# A nanobody against methionine aminopeptidase

On methionine aminopeptidase from Saccharolobus solfataricus, this nanobody covers a pocket lined with histidines and acidic residues, an adjoining hydrophobic wall and a rim of mixed charge.

Target sequence: MTEDELNKLLLAGKIAAKARDEVSLDVKASAKVLDICEEVESIIIENKAFPSFPCNISINSEAAHYSPTINDEKRIPEGAVVKLDLGAHIDGFISDTAITISLDSRYQRLLDASKTALEAAITNFKAGLSIGEIGRVIEKVIRAQGYKPIRNLGGHLIRRYELHAGVFIPNVYERGLGVIQSDSVYAIEPFATDGGGEVVEGKSITIYSLKNPNIKGLSSRENELIDFIYTRFNYLPFSERWLKEFSTNVDELRNNIKNLVKKGALRGYPILIEIKKGVVSQFEHTVIVKGDSIIVSTKSL

Starting nanobody: QVQLVESGGGVVQPGRSLRLSCAASGFTFTYYDMGWYRQAPGKQRELVASISSSGGSTNYADSVKGRFTISRDNSKNTMYLQMNSLKPEDTAVYYCAAGRYYEWGLSYDYWGQGTQVTVSS

Modelled complex:
């Protein structure tokens, strides 16, 4: 990792932390989810970075993978527990961070469970430590508060233009996952719930990424859309909200996306929902491992 | 050492049934979502069915809905695929896979060697 690469990671982290901390103050009952996520994305762009993925805003039993659609009218309910998940990149050097906001004070212990688990995980995070031991730390903290970690969802290794570079950071103890590497970037994201401790796919798909740009048998229009996506987003996730320049006909755009997913050119990310409809809390930081040192790039300023 | 071992494949006539098993070892089975994939000659590998880590949720490809049933027994570290009303189009190598969600999608970390299913008259 060069000094230039490290500086880009640190700056992307600061920008994501700024967006997270400023916009979390606007998470209130009756606020439109579209307004919140556009504000996040605007702050990132105004600070000369790009969103590394569409702003996620997940409510109550929704754990992840909802981003507002074009003209989305969804609003935050009274008493909601809201996960705001966002990221920035500079030249493909990525930050990824999330915060949970509860509009219902009865969920504060649930929030504290995932937040304290994140803090404990970071305190123990070092090169050479077994990755499964991070899962043990997270699991112990969450269960001690009377909640369950989500066992089939977790954090990940990050590389340039690769939001998920193949290494899993678990929320539960697990052997055989290897060790934390120096000169590496990880997202650590404890998920706690009062439900069953497992996510399943819902029906809604609002987030996509390029999977295979070389699929044969596509129409001219479909190939143009793939070229547009690759040029603008590389392999990073995107929202239909970012494709308005390509097509002003929303129904046509949605049909093209749906066909490209069916044909294997794009991947869709279904909303993830807690299996028992339990409420979910998430906190997330991006951590840079350099030598024997840990840097939390998304730490509040 | 992680192992996923498929069994129960074979040659059957159309309309008959087969039951596939996948025995898992070397990892904590109850932490993983499981899936059956298949690959016919000259075709891309496709998801046939998936089941959540608890067994509480299942998904099926449209081509097998109503004919195939995925299940798991977490006490035996084993997943099953009951394949009824088999068609020649079901001919493929069937793979067992184990995975979980990174923040941005299901990733199958472990794969079996596959078992051949051939449906011919």
């Amino acid at each position: 990792m060069t000094e230039d690469e490290l500086n880009k990671l640190l700056l992307a982290g600061k920008i994501a932390a700024k967006a997270r901390d400023e916009v979390s103050l606007d998470v209130k009952a009756s606020a439109k989810v579209l307004d919140i996520c556009e504000e996040v994305e605007s702050i990132i762009i105004e600070n000369k970075a790009f969103p590394s993925f569409p702003c996620n805003i997940s409510i109550n039993s929704e754990a992840a993978h909802y981003s507002p659609t074009i003209n989305d009218e969804k609003r935050i309910p009274e008493g909601a527990v809201v996960k705001l998940d966002l990221g920035a990149h500079i030249d493909g050097f990525i930050s990824d961070t999330a915060i949970t906001i509860s509009l219902d004070s009865r969920y504060q212990r649930l929030l504290d469970a995932s937040k304290t688990a994140l803090e404990a995980a970071i305190t123990n995070f070092k090169a050479g430590l077994s990755i499964g031991e991070i899962g043990r730390v997270i699991e112990k903290v969450i269960r001690a508060q009377g909640y369950k970690p989500i066992r089939n969802l977790g954090g990940h290794l990050i590389r340039r233009y690769e939001l998920h570079a193949g290494v899993f950071i678990p929320n539960v103890y697990e052997r055989g996952l290897g060790v934390i590497q120096s000169d590496s970037v990880y997202a650590i994201e404890p998920f706690a719930t009062d439900g069953g401790g497992e996510v399943v796919e819902g029906k809604s798909i609002t987030i996509y990424s390029l999977k295979n740009p070389n699929i044969k048998g596509l129409s001219s229009r479909e190939n143009e859309l793939i070229d547009f996506i690759y040029t603008r987003f590389n392999y990073l996730p995107f929202s239909e909200r970012w494709l308005k320049e390509f097509s002003t006909n929303v129904d046509e755009l949605r049909n093209n996306i749906k066909n490209l997913v069916k044909k294997g050119a794009l991947r869709g990310y279904p909303i993830l929902i807690e299996i028992k409809k339990g409420v979910v809390s998430q906190f997330e930081h991006t951590v840079i491992v350099k030598g024997d040192s840990i840097i939390v790039s998304t730490k509040s300023l | 050492q992680v192992q996923l071992v498929e069994s129960g494949g074979g040659v059957v006539q159309p309309g008959r049934s087969l039951r596939l098993s996948c025995a898992a070892s070397g990892f904590t089975f109850t932490y993983y979502d499981m899936g059956w994939y298949r690959q016919a000659p000259g075709k891309q590998r496709e998801l046939v069915a998936s089941i959540s880590s608890s067994g509480g949720s299942t998904n099926y490809a449209d081509s097998v809905k109503g004919r195939f049933t995925i299940s798991r027994d977490n006490s035996k570290n084993t997943m099953y695929l009951q394949m009824n009303s088999l068609k020649p189009e079901d001919t493929a190598v069937y793979y067992c896979a184990a995975g979980r969600y990174y923040e941005w999608g299901l990733s199958y970390d472990y794969w079996g060697q596959g078992t051949q299913v051939t449906v011919s008259s």

Residues are numbered sequentially along each chain, not by an antibody scheme. Every structure and change in binding described here is computed, not measured.

## CDR1 and the CDR3 loop in the pocket

T30S/L106V appears to impair predicted binding. Binder residue 30 hydrogen-bonds to target Arg151 through its backbone, whether threonine or serine, and neither leucine nor valine at 106 makes a lasting contact. The contacts leave the decline unexplained.

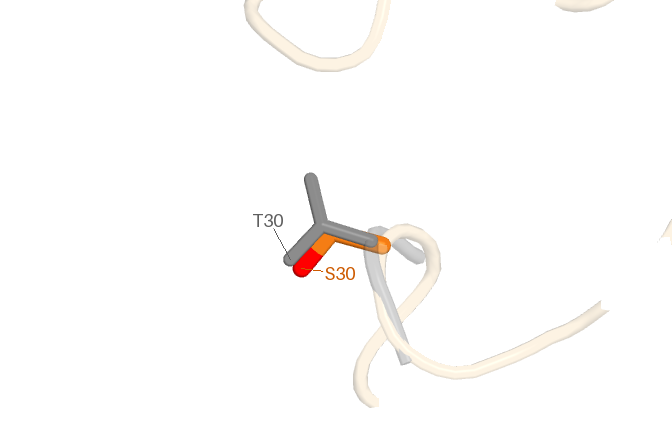
T30S, with no target residue near enough to draw; close-ups show old side chains in gray, new ones in orange and target residues in blue. Only one of the repeated predictions is pictured each time, with dashes for its possible hydrogen bonds; the text goes by what most predictions agree on, which may be fewer bonds.

The takeaway for T30S/E103D is that predicted binding holds steady. The binder's shorter Asp103 loses hydrogen bonds to target His65 and His156 but keeps the backbone bond to Gly154. Both acids sit near the target's Asp85, Asp96, Glu189 and Glu284, so any repulsion probably persists.

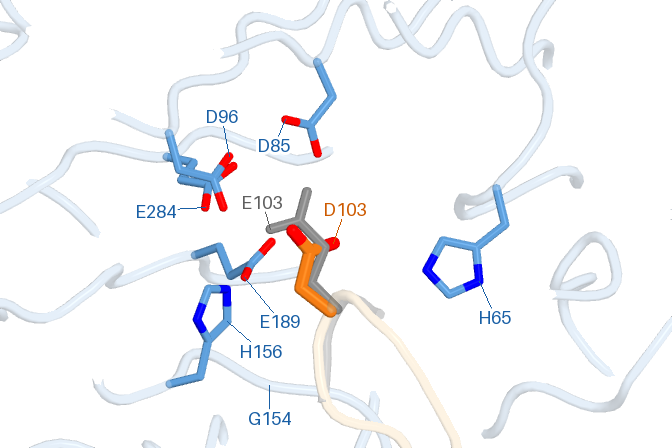
E103D among target His65, Asp85, Asp96, Gly154, His156, Glu189 and Glu284.

If you make T30S/Y101W, modelled binding goes down slightly. The binder's Trp101 retains backbone bonds to target Asn152 and Gly154 and still lies against Leu153, Val199 and Leu272. Tyrosine's hydrogen bond to target Glu201 disappears, which may account for the small cost.

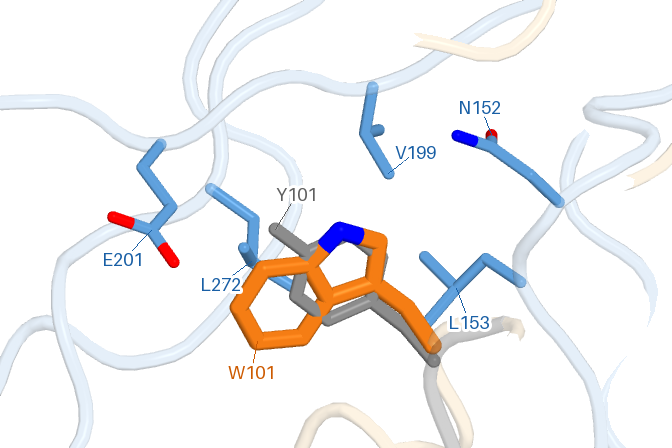
Y101W with target Asn152, Leu153, Val199, Glu201 and Leu272.

R100H/Y102F appears to impair predicted binding severely. Originally, binder Arg100 forms a salt bridge with target Glu174, and binder Tyr102 hydrogen-bonds to the backbone of target Gly166. Histidine is shorter and mostly neutral, and phenylalanine lacks the hydroxyl, so both links are plausibly lost. The mutant cannot be placed reliably on the target, however, so its contacts are unknown.

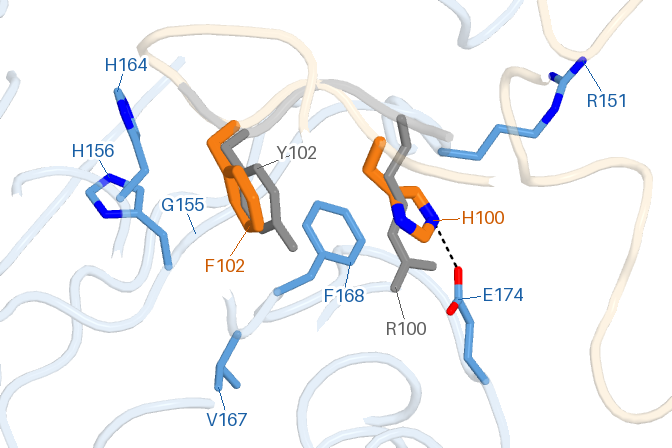
R100H/Y102F with target residues including His164, Val167, Phe168 and Glu174.

For T30S/W104Y, the takeaway is little change in computed binding. The binder's Tyr104 covers much the same wall as tryptophan, including target Phe53, Leu163, Ile207 and Pro237, and exchanges a hydrogen bond to His164 for one to Asn56. The wall seems to accept either ring. The starting nanobody remains the best design so far.

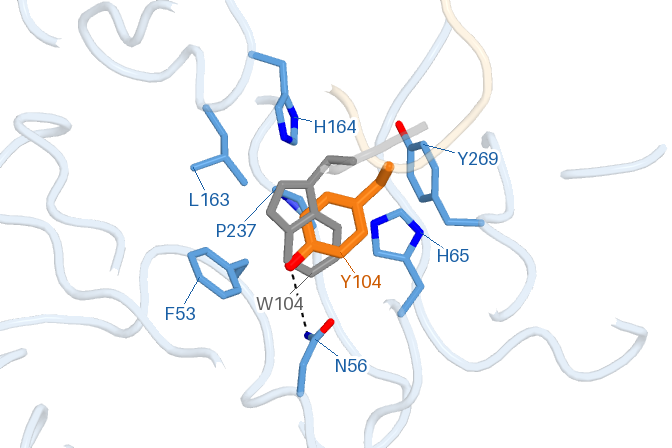
W104Y with target Phe53, Asn56, His65, Leu163, His164, Pro237 and Tyr269.

## The charged rim

If you make T30S/S107E, predicted binding goes up. Where the binder's Ser107 has no stable partner, Glu107 forms a salt bridge with target Arg267, which also bonds to the backbone of binder Leu106. Binder Ser52 loses its hydrogen bond to target Glu198. Since position 30 keeps the same contact, the new charge pair is the likelier cause, though it is not tested alone. Both replacements are carried forward.

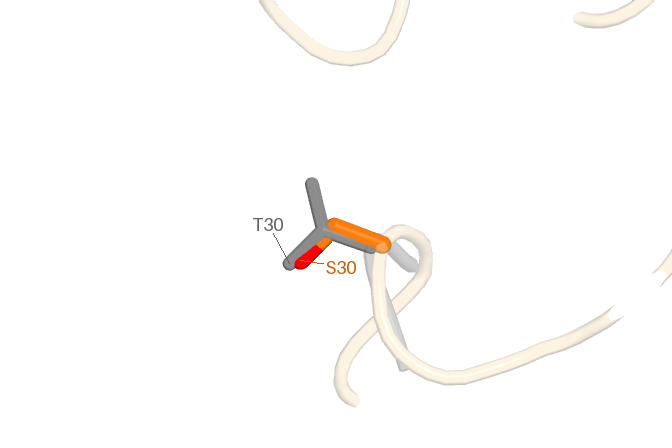
T30S, with no target residue within drawing range.

G56D/E107S appears to weaken modelled binding. The binder's Gly56 only grazes target Ile275, whereas Asp56 pairs with target Lys276. Meanwhile, the bridge to target Arg267 goes, as does the backbone bond between binder Glu103 and target Gly154. The new pair apparently does not repay these losses.

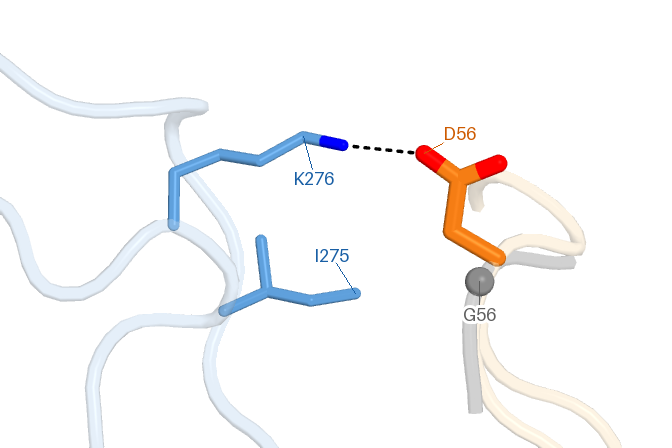
G56D beside target Ile275 and Lys276.

The takeaway for S30N/E107S is that predicted binding deteriorates. Binder Asn30 makes the same backbone bond to target Arg151, and binder Ser52 regains target Glu198. As in the previous mutant, serine at 107 gives up target Arg267, suggesting a shared cause. Neither mutant is kept.

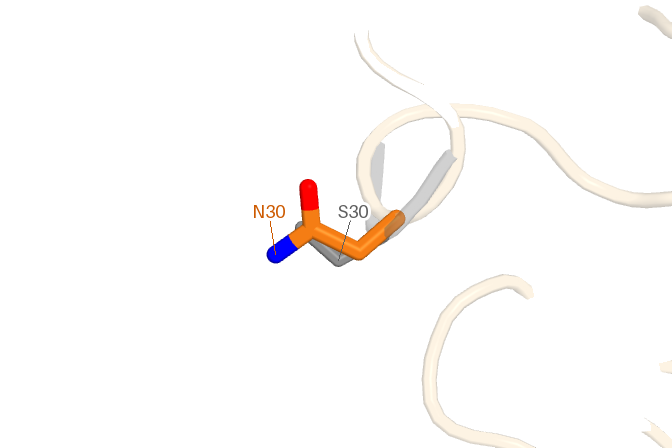
S30N, with no target residue close enough to show.

## The acidic pocket and its surroundings

If you make S50R/E103G/W104M, computed binding goes up sharply. The binder's Arg50 reaches target Glu201 in a salt bridge, where serine has no regular contact. Glycine at 103 sacrifices bonds to target Gly154 and His156 but withdraws a carboxylate from the acidic cluster, plausibly relieving repulsion. Flexible methionine at 104 fits against target Leu163, Ile207, Pro237 and Tyr269, its backbone bonding to His65. The replacements share the credit, and all enter the best design so far.

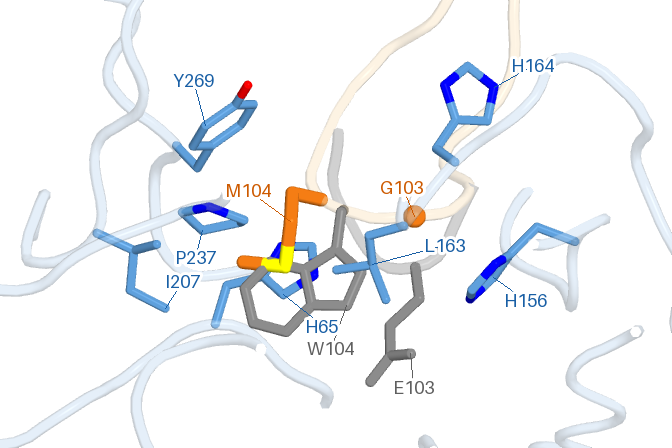
E103G/W104M with target His65, His156, Leu163, His164, Ile207, Pro237 and Tyr269.

G103E/M104W/E107S appears to impair predicted binding greatly. The binder's Glu103 returns to the acidic cluster, tryptophan returns to the wall, and the bridge to target Arg267 breaks. Binder Arg50 is still present, so it seems unable to sustain the gain by itself.

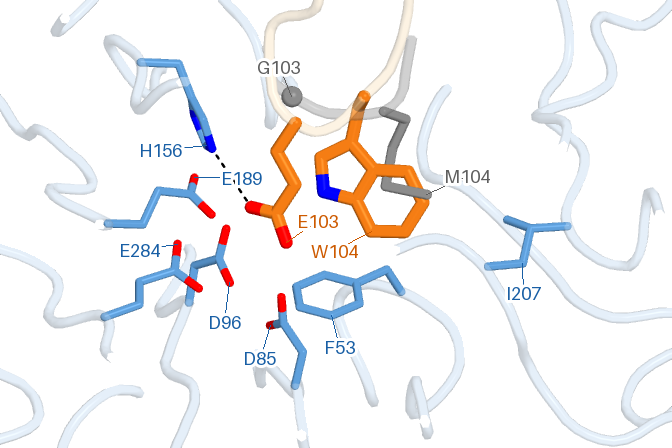
G103E/M104W with target Phe53, Asp85, Asp96, His156, Glu189, Ile207 and Glu284.

For S53G/S57Y/Y102H/E107F/Y108W, the takeaway is a slight improvement in modelled binding. In the binder's CDR2, Gly53 drops serine's side-chain bonds to target Arg151 and Glu198, while tyrosine at 57 rests on target Val200 as serine does. Binder His102 packs less widely than tyrosine but gains a backbone bond to target His164. Binder Phe107 stays against that histidine while surrendering the salt bridge, and position 108 still has no consistent partner.

Additional backbone bonds, from binder Gly103 to target Gly154 and binder Met104 to target His164, may offset the losses. No single replacement can be credited, and all five are carried forward.

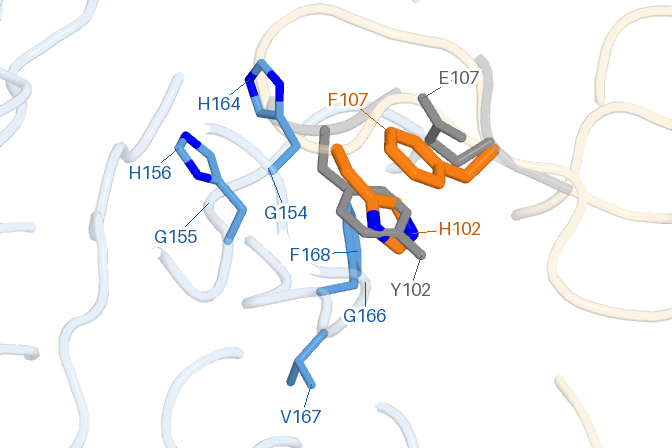
Y102H/E107F with target residues including His156, His164, Gly166 and Phe168.

## The CDR3 flank beside target Arg267

If you make L106Y, predicted binding goes down. The binder's Leu106 bonds through its backbone to target Arg267, whereas tyrosine finds no lasting contact. Binder Met104 also loses its backbone bond to target His65, suggesting that the larger ring shifts the loop.

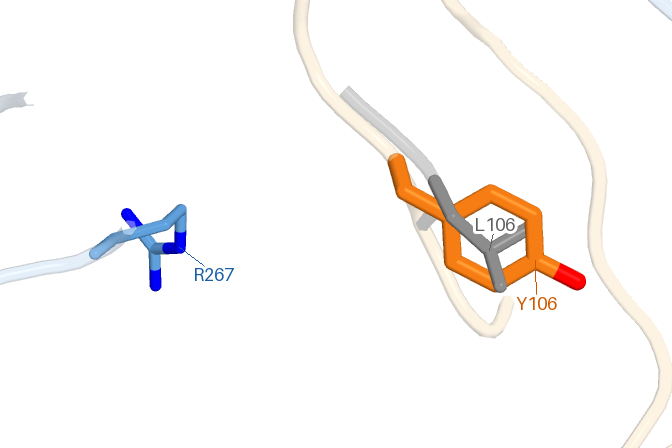
L106Y near target Arg267.

H102Q/G103L/L106E appears to reduce computed binding. Binder Gln102 hydrogen-bonds to target His164, and binder Glu106 forms a salt bridge with target Arg267. Leucine at 103, however, lies against target Ala64 and Glu189 without glycine's backbone bonds to His65 and Gly154. Its bulk may unseat the loop, although the three effects cannot be separated.

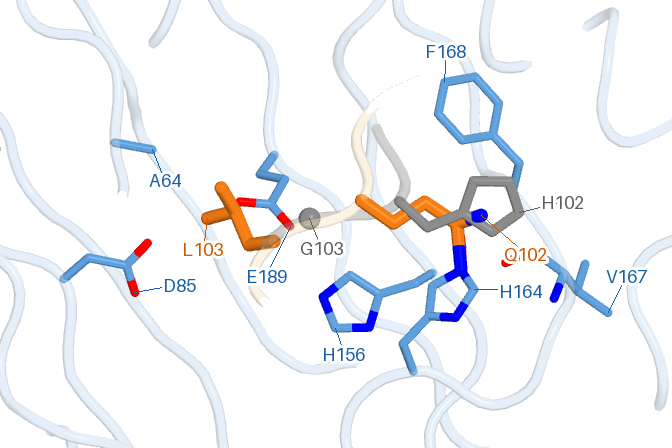
H102Q/G103L with target Ala64, Asp85, His156, His164, Val167, Phe168 and Glu189.

The takeaway for G105D is that predicted binding holds steady. Glycine only brushes the surface, while aspartate contacts target His164 and Tyr269 and pairs with Arg267. Backbone bonds from binder Gly103 to target His65 and binder Leu106 to target Arg267 vanish, perhaps cancelling the benefit. Glycine is retained.

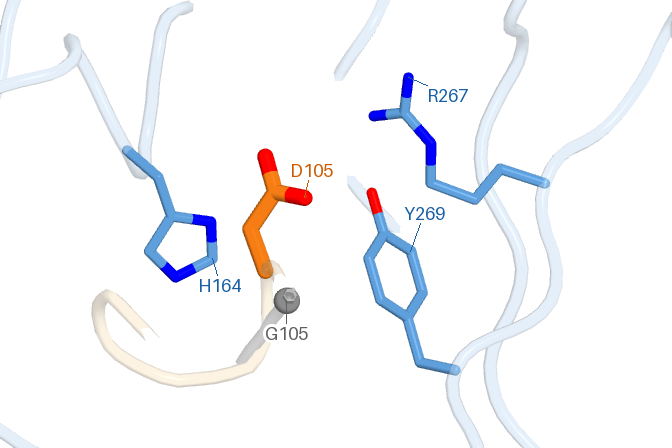
G105D with target His164, Arg267 and Tyr269.

If you make Y57S/F107Y/Y110H, modelled binding stays about where it is. Either residue at binder position 57 touches target Val200, and either ring at 107 meets target His164. Binder Tyr110 has only a glancing contact with target Leu177 to lose. These positions seem tolerant, and the mutant is not adopted.

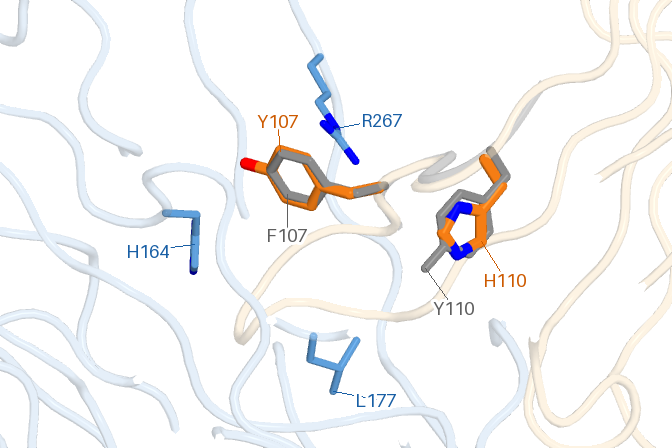
F107Y/Y110H with target His164, Leu177 and Arg267.

## The interface as a whole

The best design overall carries T30S/S50R/S53G/S57Y/Y102H/E103G/W104M/S107F/Y108W. It is predicted to bind far better than the starting nanobody, with a confidently modelled interface.

Final sequence: QVQLVESGGGVVQPGRSLRLSCAASGFTFSYYDMGWYRQAPGKQRELVARISGSGGYTNYADSVKGRFTISRDNSKNTMYLQMNSLKPEDTAVYYCAAGRYHGMGLFWDYWGQGTQVTVSS

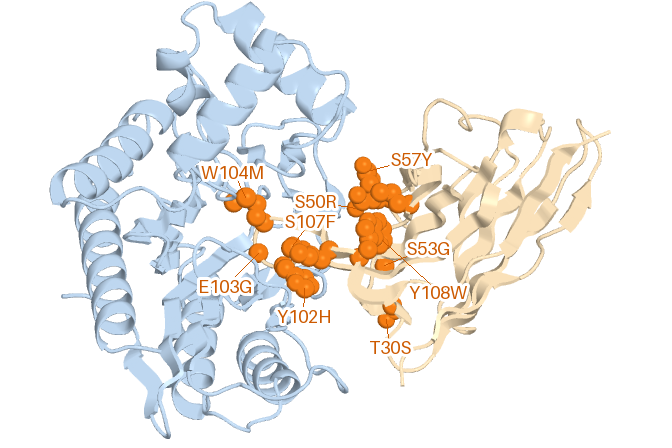
The final complex, with the target pale blue, the binder pale orange and side chains that differ from the start as orange spheres.

The predictions favor a binder whose CDR3 residues 100 to 104 carry the interface: arginine at 100 facing target Glu174, tyrosine at 101 bonding to target Glu201, a polar ring at 102, glycine at 103, and methionine or an aromatic residue at 104 against the hydrophobic wall. Around this core, they favor arginine at 50 opposite target Glu201 and, at 107, either an acid for target Arg267 or a ring for target His164. Most of these preferences are inferred from combined replacements.

They disfavor acid or bulk at binder position 103, tyrosine at 106, serine at 107, and removing the charge at 100 together with the hydroxyl at 102. An extra salt bridge is not expected to help reliably when the loop gives up backbone hydrogen bonds in exchange.